# A helical minibinder against an Eracentumvirus ATP-binding protein

A phenylalanine in a loop of the target, an ATP-binding protein from Eracentumvirus, is the landmark of this site. Side chains from all three helices of a 64-residue binder gather around its ring. The structures and outcomes described here come from computation, not from measurement.

Target sequence: MLIILNGPPGVGKDTLALALKEAVGMQNLSFKGPMWEIAESLLGGVQFEEFCDLYHNRETKEQPQSWLVGMSPRQFFIHISEKICKPLFGDQYFGLRLKEKYDDIIMSGDSMAVVSDGGFSTELFPFLTAHEEVVVFRLYREGYSFGGDNRDYLSEGQFAFYPQHIRPIFIDIHLQDGKPEVAMASILNHLR

Starting binder sequence: MTEEEIDEILEEHREELKLLAKYYKEDGYTPKEVVETYRGQVEDPDENLLKRYYEDKKEYFAQL

Backbone model:
């Protein structure tokens, strides 16, 4: 079973993913994992360490770097995904790479994996067409929204052309400040 | 629906519709069977959208 924690930046996705790992041993996966690996290979060890430092700082993540061909760290990742990987291998590319890691987890004896960075319906295509159960938890918290980028909540309408029996299950969770354990208990109850 | 609304829906789903065409064809569906499956899943299907969806599936199946 693939669990998608879907919501805006800062809503609590990563906190919940960690709580699920600690409570029931749920493995954490990332659609961005392949982009990090590609960036390391392109930049080499020294420049990649600098890239990581710049990317994890809110100000420098958006600052153009001459050694990234004038791109910011964020723009460099967008270039890897939108100008290299998807044009060559299709919009489901990152979904295919994640599916390989997911299959290894399932073959090792685990039953579930959680992803907190999923935001595109085409990333789920390899899971859905392989008849994997996919559950999308949409996380709502007052004062948090998708701002200024081309991401939004995943919606049932994005899967309208899929066979009804292979669509994701959508579950809405309303988060409370300082109470991640309540949200985790609700998620675990839906999975029983 | 208007032709503009139909164009927007089909363009919004363009990459998924191509991927789904391959999926359905590999499972032995015809374009007609794909459209009839979609019709059966929608409460009040728009006949103009179904006609456009059928033409898109014929085109995508021919490319595979």
């Amino acid at each position: 079973m693939l669990i998608i924690l879907n919501g805006p930046p800062g809503v609590g996705k990563d906190t919940l993913a960690l709580a699920l790992k600690e409570a029931v041993g749920m493995q954490n996966l990332s659609f961005k994992g392949p982009m990090w690996e590609i960036a390391e290979s392109l930049l080499g060890g020294v420049q990649f360490e600098e890239f990581c430092d710049l990317y994890h700082n809110r100000e420098t993540k958006e600052q153009p770097q001459s050694w990234l061909v004038g791109m910011s760290p964020r723009q460099f990742f967008i270039h890897i995904s939108e100008k290299i990987c998807k044009p060559l291998f299709g919009d489901q590319y990152f979904g295919l790479r994640l599916k390989e890691k997911y299959d290894d987890i399932i073959m090792s004896g685990d039953s579930m994996a959680v992803v907190s960075d999923g935001g595109f319906s085409t990333e789920l295509f390899p899971f859905l067409t392989a008849h994997e159960e996919v559950v999308v938890f949409r996380l709502y918290r007052e004062g948090y929204s998708f701002g200024g980028d081309n991401r939004d909540y995943l919606s049932e309408g994005q899967f309208a052309f899929y066979p009804q029996h292979i669509r994701p299950i959508f579950i809405d969770i309303h988060l409370q400040d300082g109470k991640p354990e309540v949200a985790m208990a609700s998620i675990l109850n839906h999975l029983r | 629906m208007t032709e503009e609304e139909i164009d927007e829906i089909l363009e919004e789903h363009r990459e998924e519709l191509k991927l789904l065409a391959k999926y359905y064809k590999e499972d032995g569906y015809t374009p007609k069977e794909v459209v009839e499956t979609y019709r059966g899943q929608v409460e009040d299907p728009d006949e103009n959208l179904l006609k456009r969806y059928y033409e898109d599936k014929k085109e995508y199946f021919a490319q595979l």

That phenylalanine is the target's Phe161. The binder's first helix runs past it and also meets the target's Asp91, Ser121, Thr122 and Phe125. Each trial is compared with the parent sequence, the best design up to that point.

## 1. L17N

L17N leaves the design a stronger binder in prediction. In the binder's first helix, Leu17 lies against the target's Phe161, and the polar Asn17 does the same, so this contact does not explain the gain. The neighbouring Glu16, however, now has a hydrogen bond to the target's Tyr162. Asn17 enters the parent sequence.

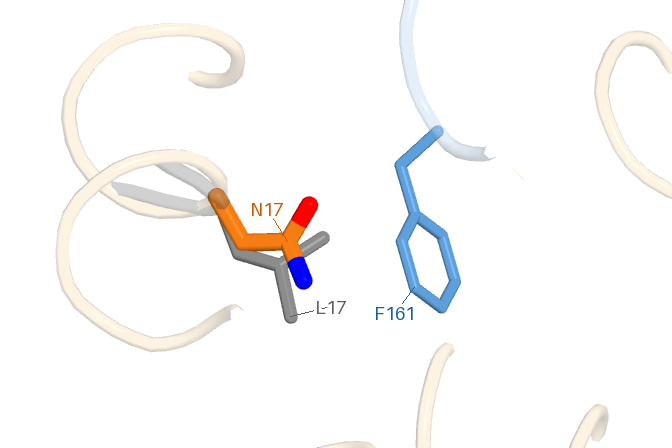
L17N beside the target's Phe161, with the old side chain gray, the new one orange and target residues blue. These views use one predicted model apiece and draw its polar contacts as dashes; the discussion ignores those that don't recur across predictions.

## 2. N17M

Probably, N17M leaves the binder holding the target less tightly. Methionine still touches the target's Phe161, but the binder's Glu16 loses its hydrogen bond to Tyr162. Position 17 may therefore act through its neighbour. Asn17 stays.

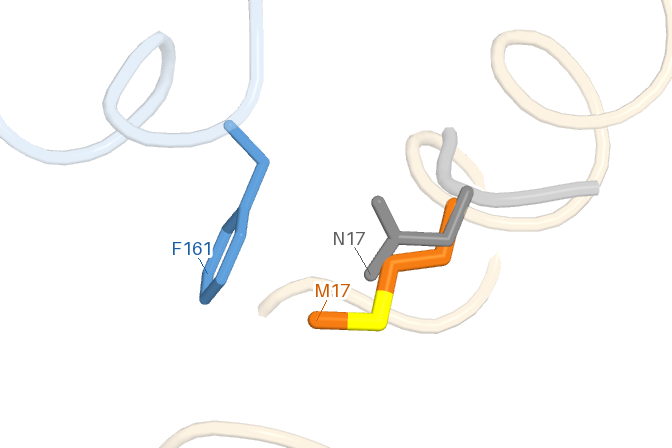
N17M next to the target's Phe161.

## 3. E16D + L20R

If E16D + L20R were made, binding would probably be severely compromised. In the parent sequence, Glu16 hydrogen-bonds to the target's Ser121 and Tyr162, while Leu20 nestles among Phe125, Phe161 and Tyr162. The variant has no reliable docked structure. A charge among those rings could be costly, but this trial cannot separate the two replacements. Neither is kept.

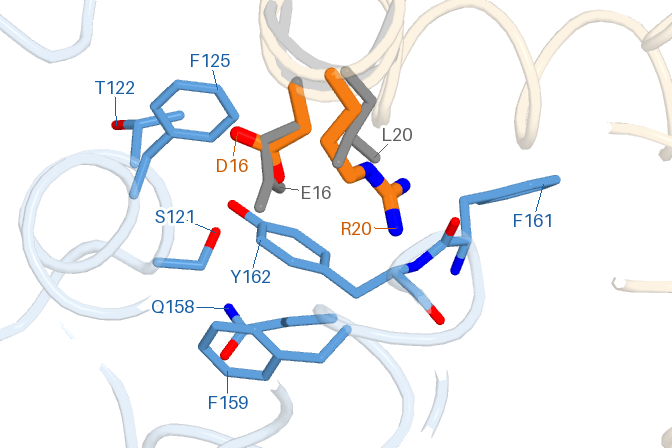
E16D + L20R laid onto the earlier pose, with target residues including Ser121, Phe125, Phe161 and Tyr162.

## 4. E16D

For E16D alone, the predicted outcome is a large gain of affinity. Aspartate keeps the hydrogen bonds to the target's Ser121 and Tyr162, and rests against Tyr162 instead of Thr122. The binder's Leu19 picks up Thr122, while its Tyr38 loses touch with Ala160.

One methylene shorter, aspartate may hold the same hydroxyl groups with less flexibility to give up. The result also implicates Arg20 in the previous trial's loss. Asp16 is carried forward.

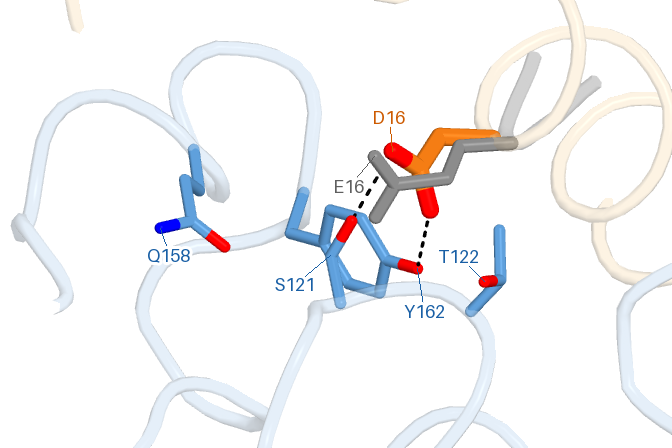
E16D with the target's Ser121, Thr122, Gln158 and Tyr162.

## 5. E15P + K57M

E15P + K57M yields what is expected to be a stronger binder. The binder's Glu15 places a negative charge near the target's Asp91, whereas proline touches that residue without repelling it. Position 57, in the third helix, has no lasting target contact as lysine or methionine. Relief of repulsion is plausible, although neither replacement is tested alone. Both join the parent sequence.

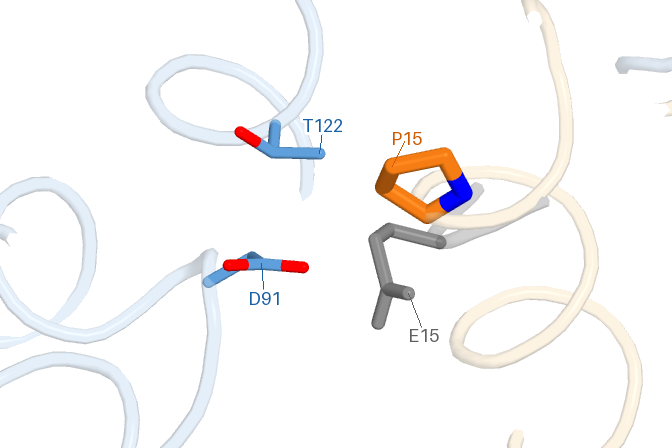
E15P with the target's Asp91 and Thr122.

## 6. N17L + D56E

N17L + D56E probably leaves the binder gripping the target about as tightly. Leu17 meets the target's Phe161 as asparagine does, and neither acid at binder position 56 engages the target steadily. Asparagine's earlier advantage is not evident here. The parent sequence is unchanged.

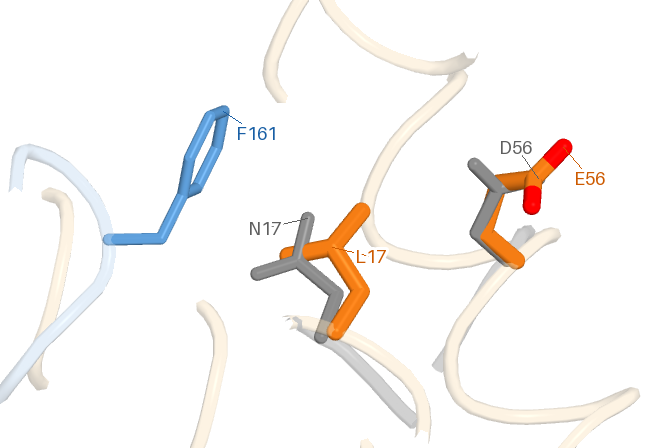
N17L + D56E, with the target's Phe161 drawn.

## 7. Y53F

Were Y53F made, binding would probably be little affected. Either ring reaches from the binder's third helix to the target's Phe161, which suggests that the hydroxyl adds little. Tyr53 is retained.

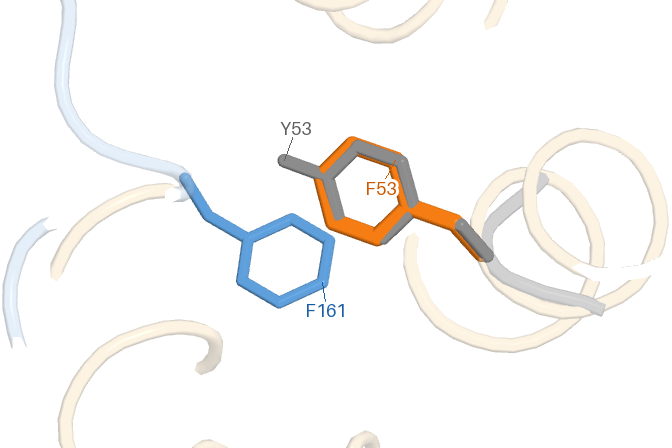
Y53F beside the target's Phe161.

## 8. L20E

With L20E, the prediction is a large loss of affinity. Leucine's contacts with the target's Phe125, Phe161 and Tyr162 vanish, and the binder docks differently, with Glu20 only grazing Gln75 and Ile78. Stripping water from a carboxylate to bury it among aromatic rings is probably too costly. Leu20 stays.

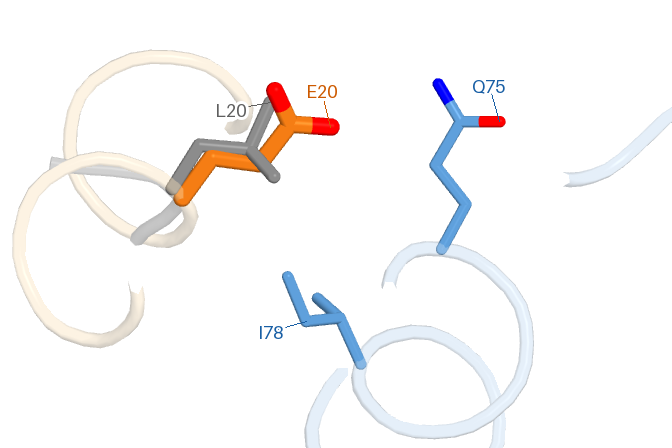
L20E near the target's Gln75 and Ile78, with the old binder laid onto the new pose.

## 9. L19R

L19R makes for a weaker binder in the model. Like leucine, Arg19 lies against the target's Gln92, Thr122 and Phe125, and it adds a salt bridge to Asp91. Meanwhile the binder's Tyr23 loses its contact with Phe125. The new ion pair apparently fails to compensate for poorer packing around that ring, and Leu19 remains.

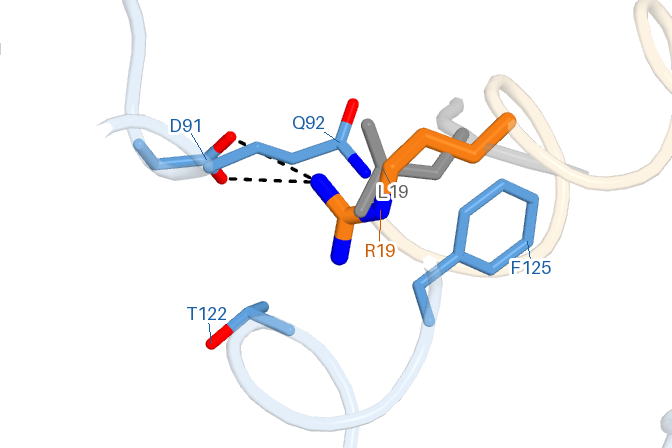
L19R with the target's Asp91, Gln92, Thr122 and Phe125.

## 10. N17L

Probably, N17L alone leaves the binder attached about as tightly as before. Both side chains touch the target's Phe161. Asparagine's benefit in trial 1 thus seems to depend on context, perhaps mattering less once aspartate occupies binder position 16. The parent sequence keeps Asn17.

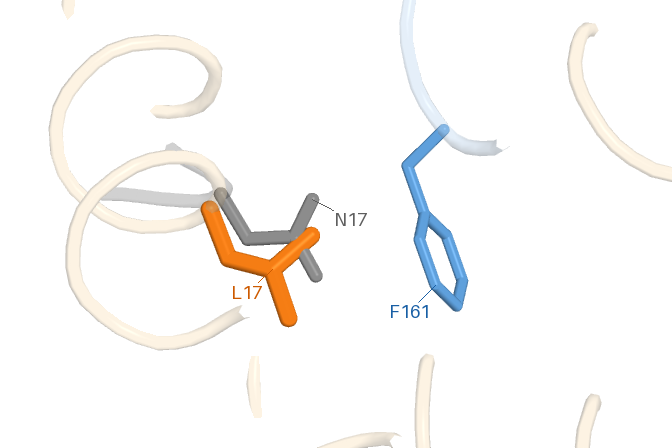
N17L alongside the target's Phe161.

## 11. L19I

If L19I were introduced, binding would probably suffer. Isoleucine meets the same target residues, Gln92, Thr122 and Phe125, so the contacts offer no explanation. Branching nearer the backbone may fit this surface or the helix less well. Leu19 is kept.

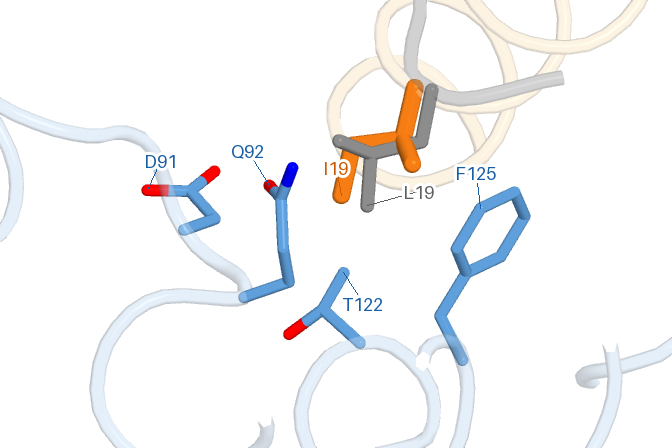
L19I among the target's Asp91, Gln92, Thr122 and Phe125.

## 12. D16E

For D16E, the computed outcome is a loss of affinity. Glutamate keeps the hydrogen bond to the target's Ser121 and touches Thr122 and Tyr162, but no longer hydrogen-bonds to Tyr162. The binder's Tyr23 also slips away from Phe125. Glutamate can bridge both hydroxyls, as it does after trial 1, but aspartate appears to do so more dependably. Asp16 stays.

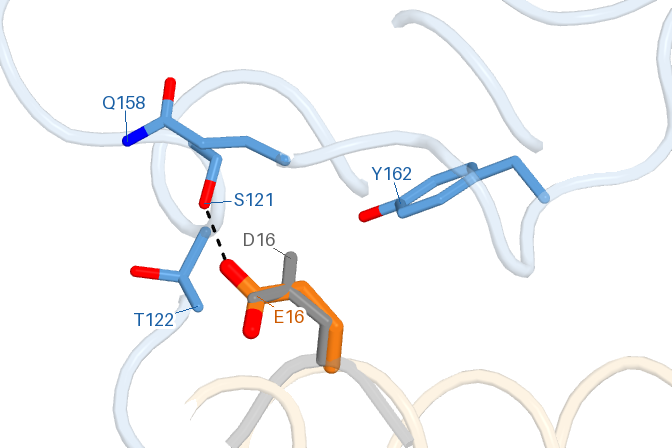
D16E with the target's Ser121, Thr122, Gln158 and Tyr162.

## 13. L20F + Y23W

L20F + Y23W leaves a far weaker binder, by prediction. In the parent sequence, Leu20 sits within the target's aromatic cluster and Tyr23 covers Phe125, Thr129 and Ile166. With both enlarged, no trustworthy binding arrangement emerges. Crowding is a reasonable inference, though it cannot be assigned to either replacement. Both are discarded.

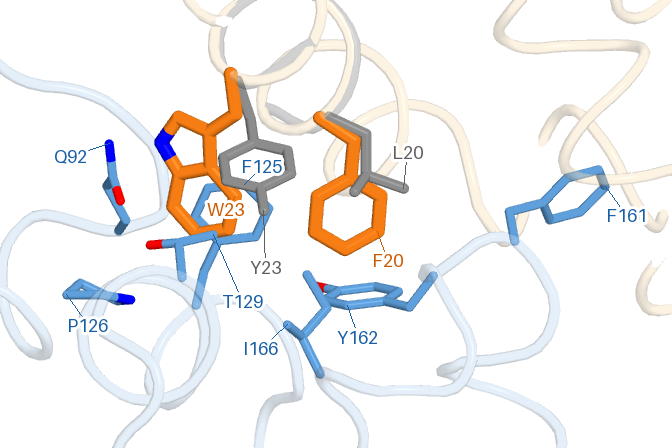
L20F + Y23W laid onto the earlier pose, with target residues including Phe125, Thr129, Phe161, Tyr162 and Ile166.

## 14. I9E

In all likelihood, I9E leaves the binder holding on about as firmly. Glutamate touches the target's Phe161 as isoleucine does, and the binder's Leu10 joins in. This position in the first helix may lie far enough toward the rim for a charge to stay in water. Ile9 is retained.

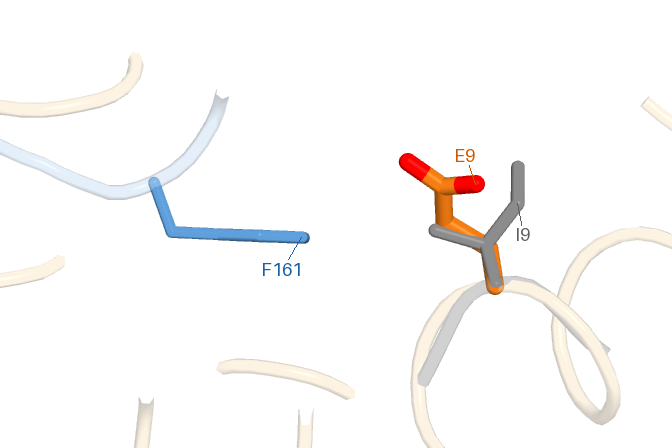
I9E near the target's Phe161.

## 15. L20N

If L20N were made, binding would probably be greatly weakened. Asparagine keeps contact with the target's Tyr162 but loses Phe125 and Phe161. The binder's Tyr23 leaves Phe125 and picks up Pro163, with which the binder's Gln41 loses touch. Even without a charge, a polar side chain seems a poor substitute for leucine here. The parent sequence stands.

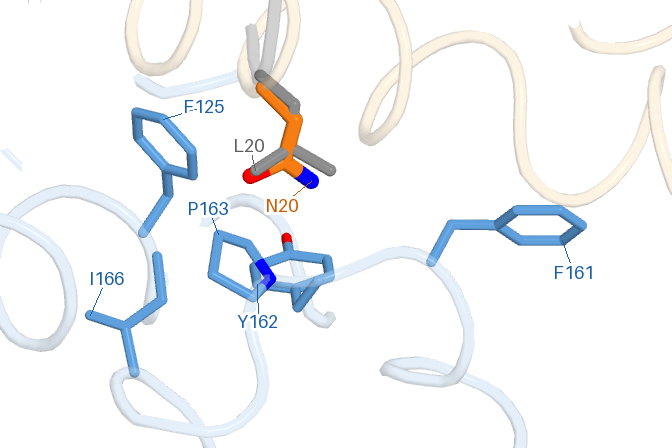
L20N with the target's Phe125, Phe161, Tyr162, Pro163 and Ile166.

## What the target asks of a binder

The best design carries E15P + E16D + L17N + K57M and is predicted to bind far better than the starting one, with a confidently modelled interface.

Final binder sequence: MTEEEIDEILEEHRPDNKLLAKYYKEDGYTPKEVVETYRGQVEDPDENLLKRYYEDMKEYFAQL

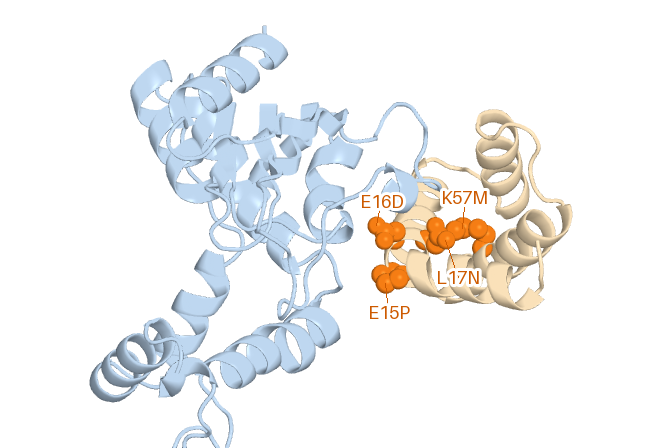
The final complex, with the target pale blue, the binder pale orange and side chains that differ from the start as orange spheres.

The predictions favor a first helix that pairs close nonpolar packing with a short acid. Binder position 20 calls for leucine among the target's Phe125, Phe161 and Tyr162. Position 19 prefers leucine against Gln92, Thr122 and Phe125, and position 16 prefers aspartate to link Ser121 and Tyr162. Proline at 15 avoids a like charge beside Asp91, although its benefit is not separated from that of Met57.

The binder's Tyr23 extends the packing to Thr129 and Ile166, while His13 and Gln41 hydrogen-bond to the target's backbone. None of these is varied alone. Around Phe161 there is some latitude: in the later designs, position 9 accepts isoleucine or glutamate, 17 asparagine or leucine, and 53 tyrosine or phenylalanine.

The predictions disfavor charged or polar residues at binder position 20, enlarging 20 and 23 together, lengthening the acid at 16, and giving up Leu19, even for a salt bridge.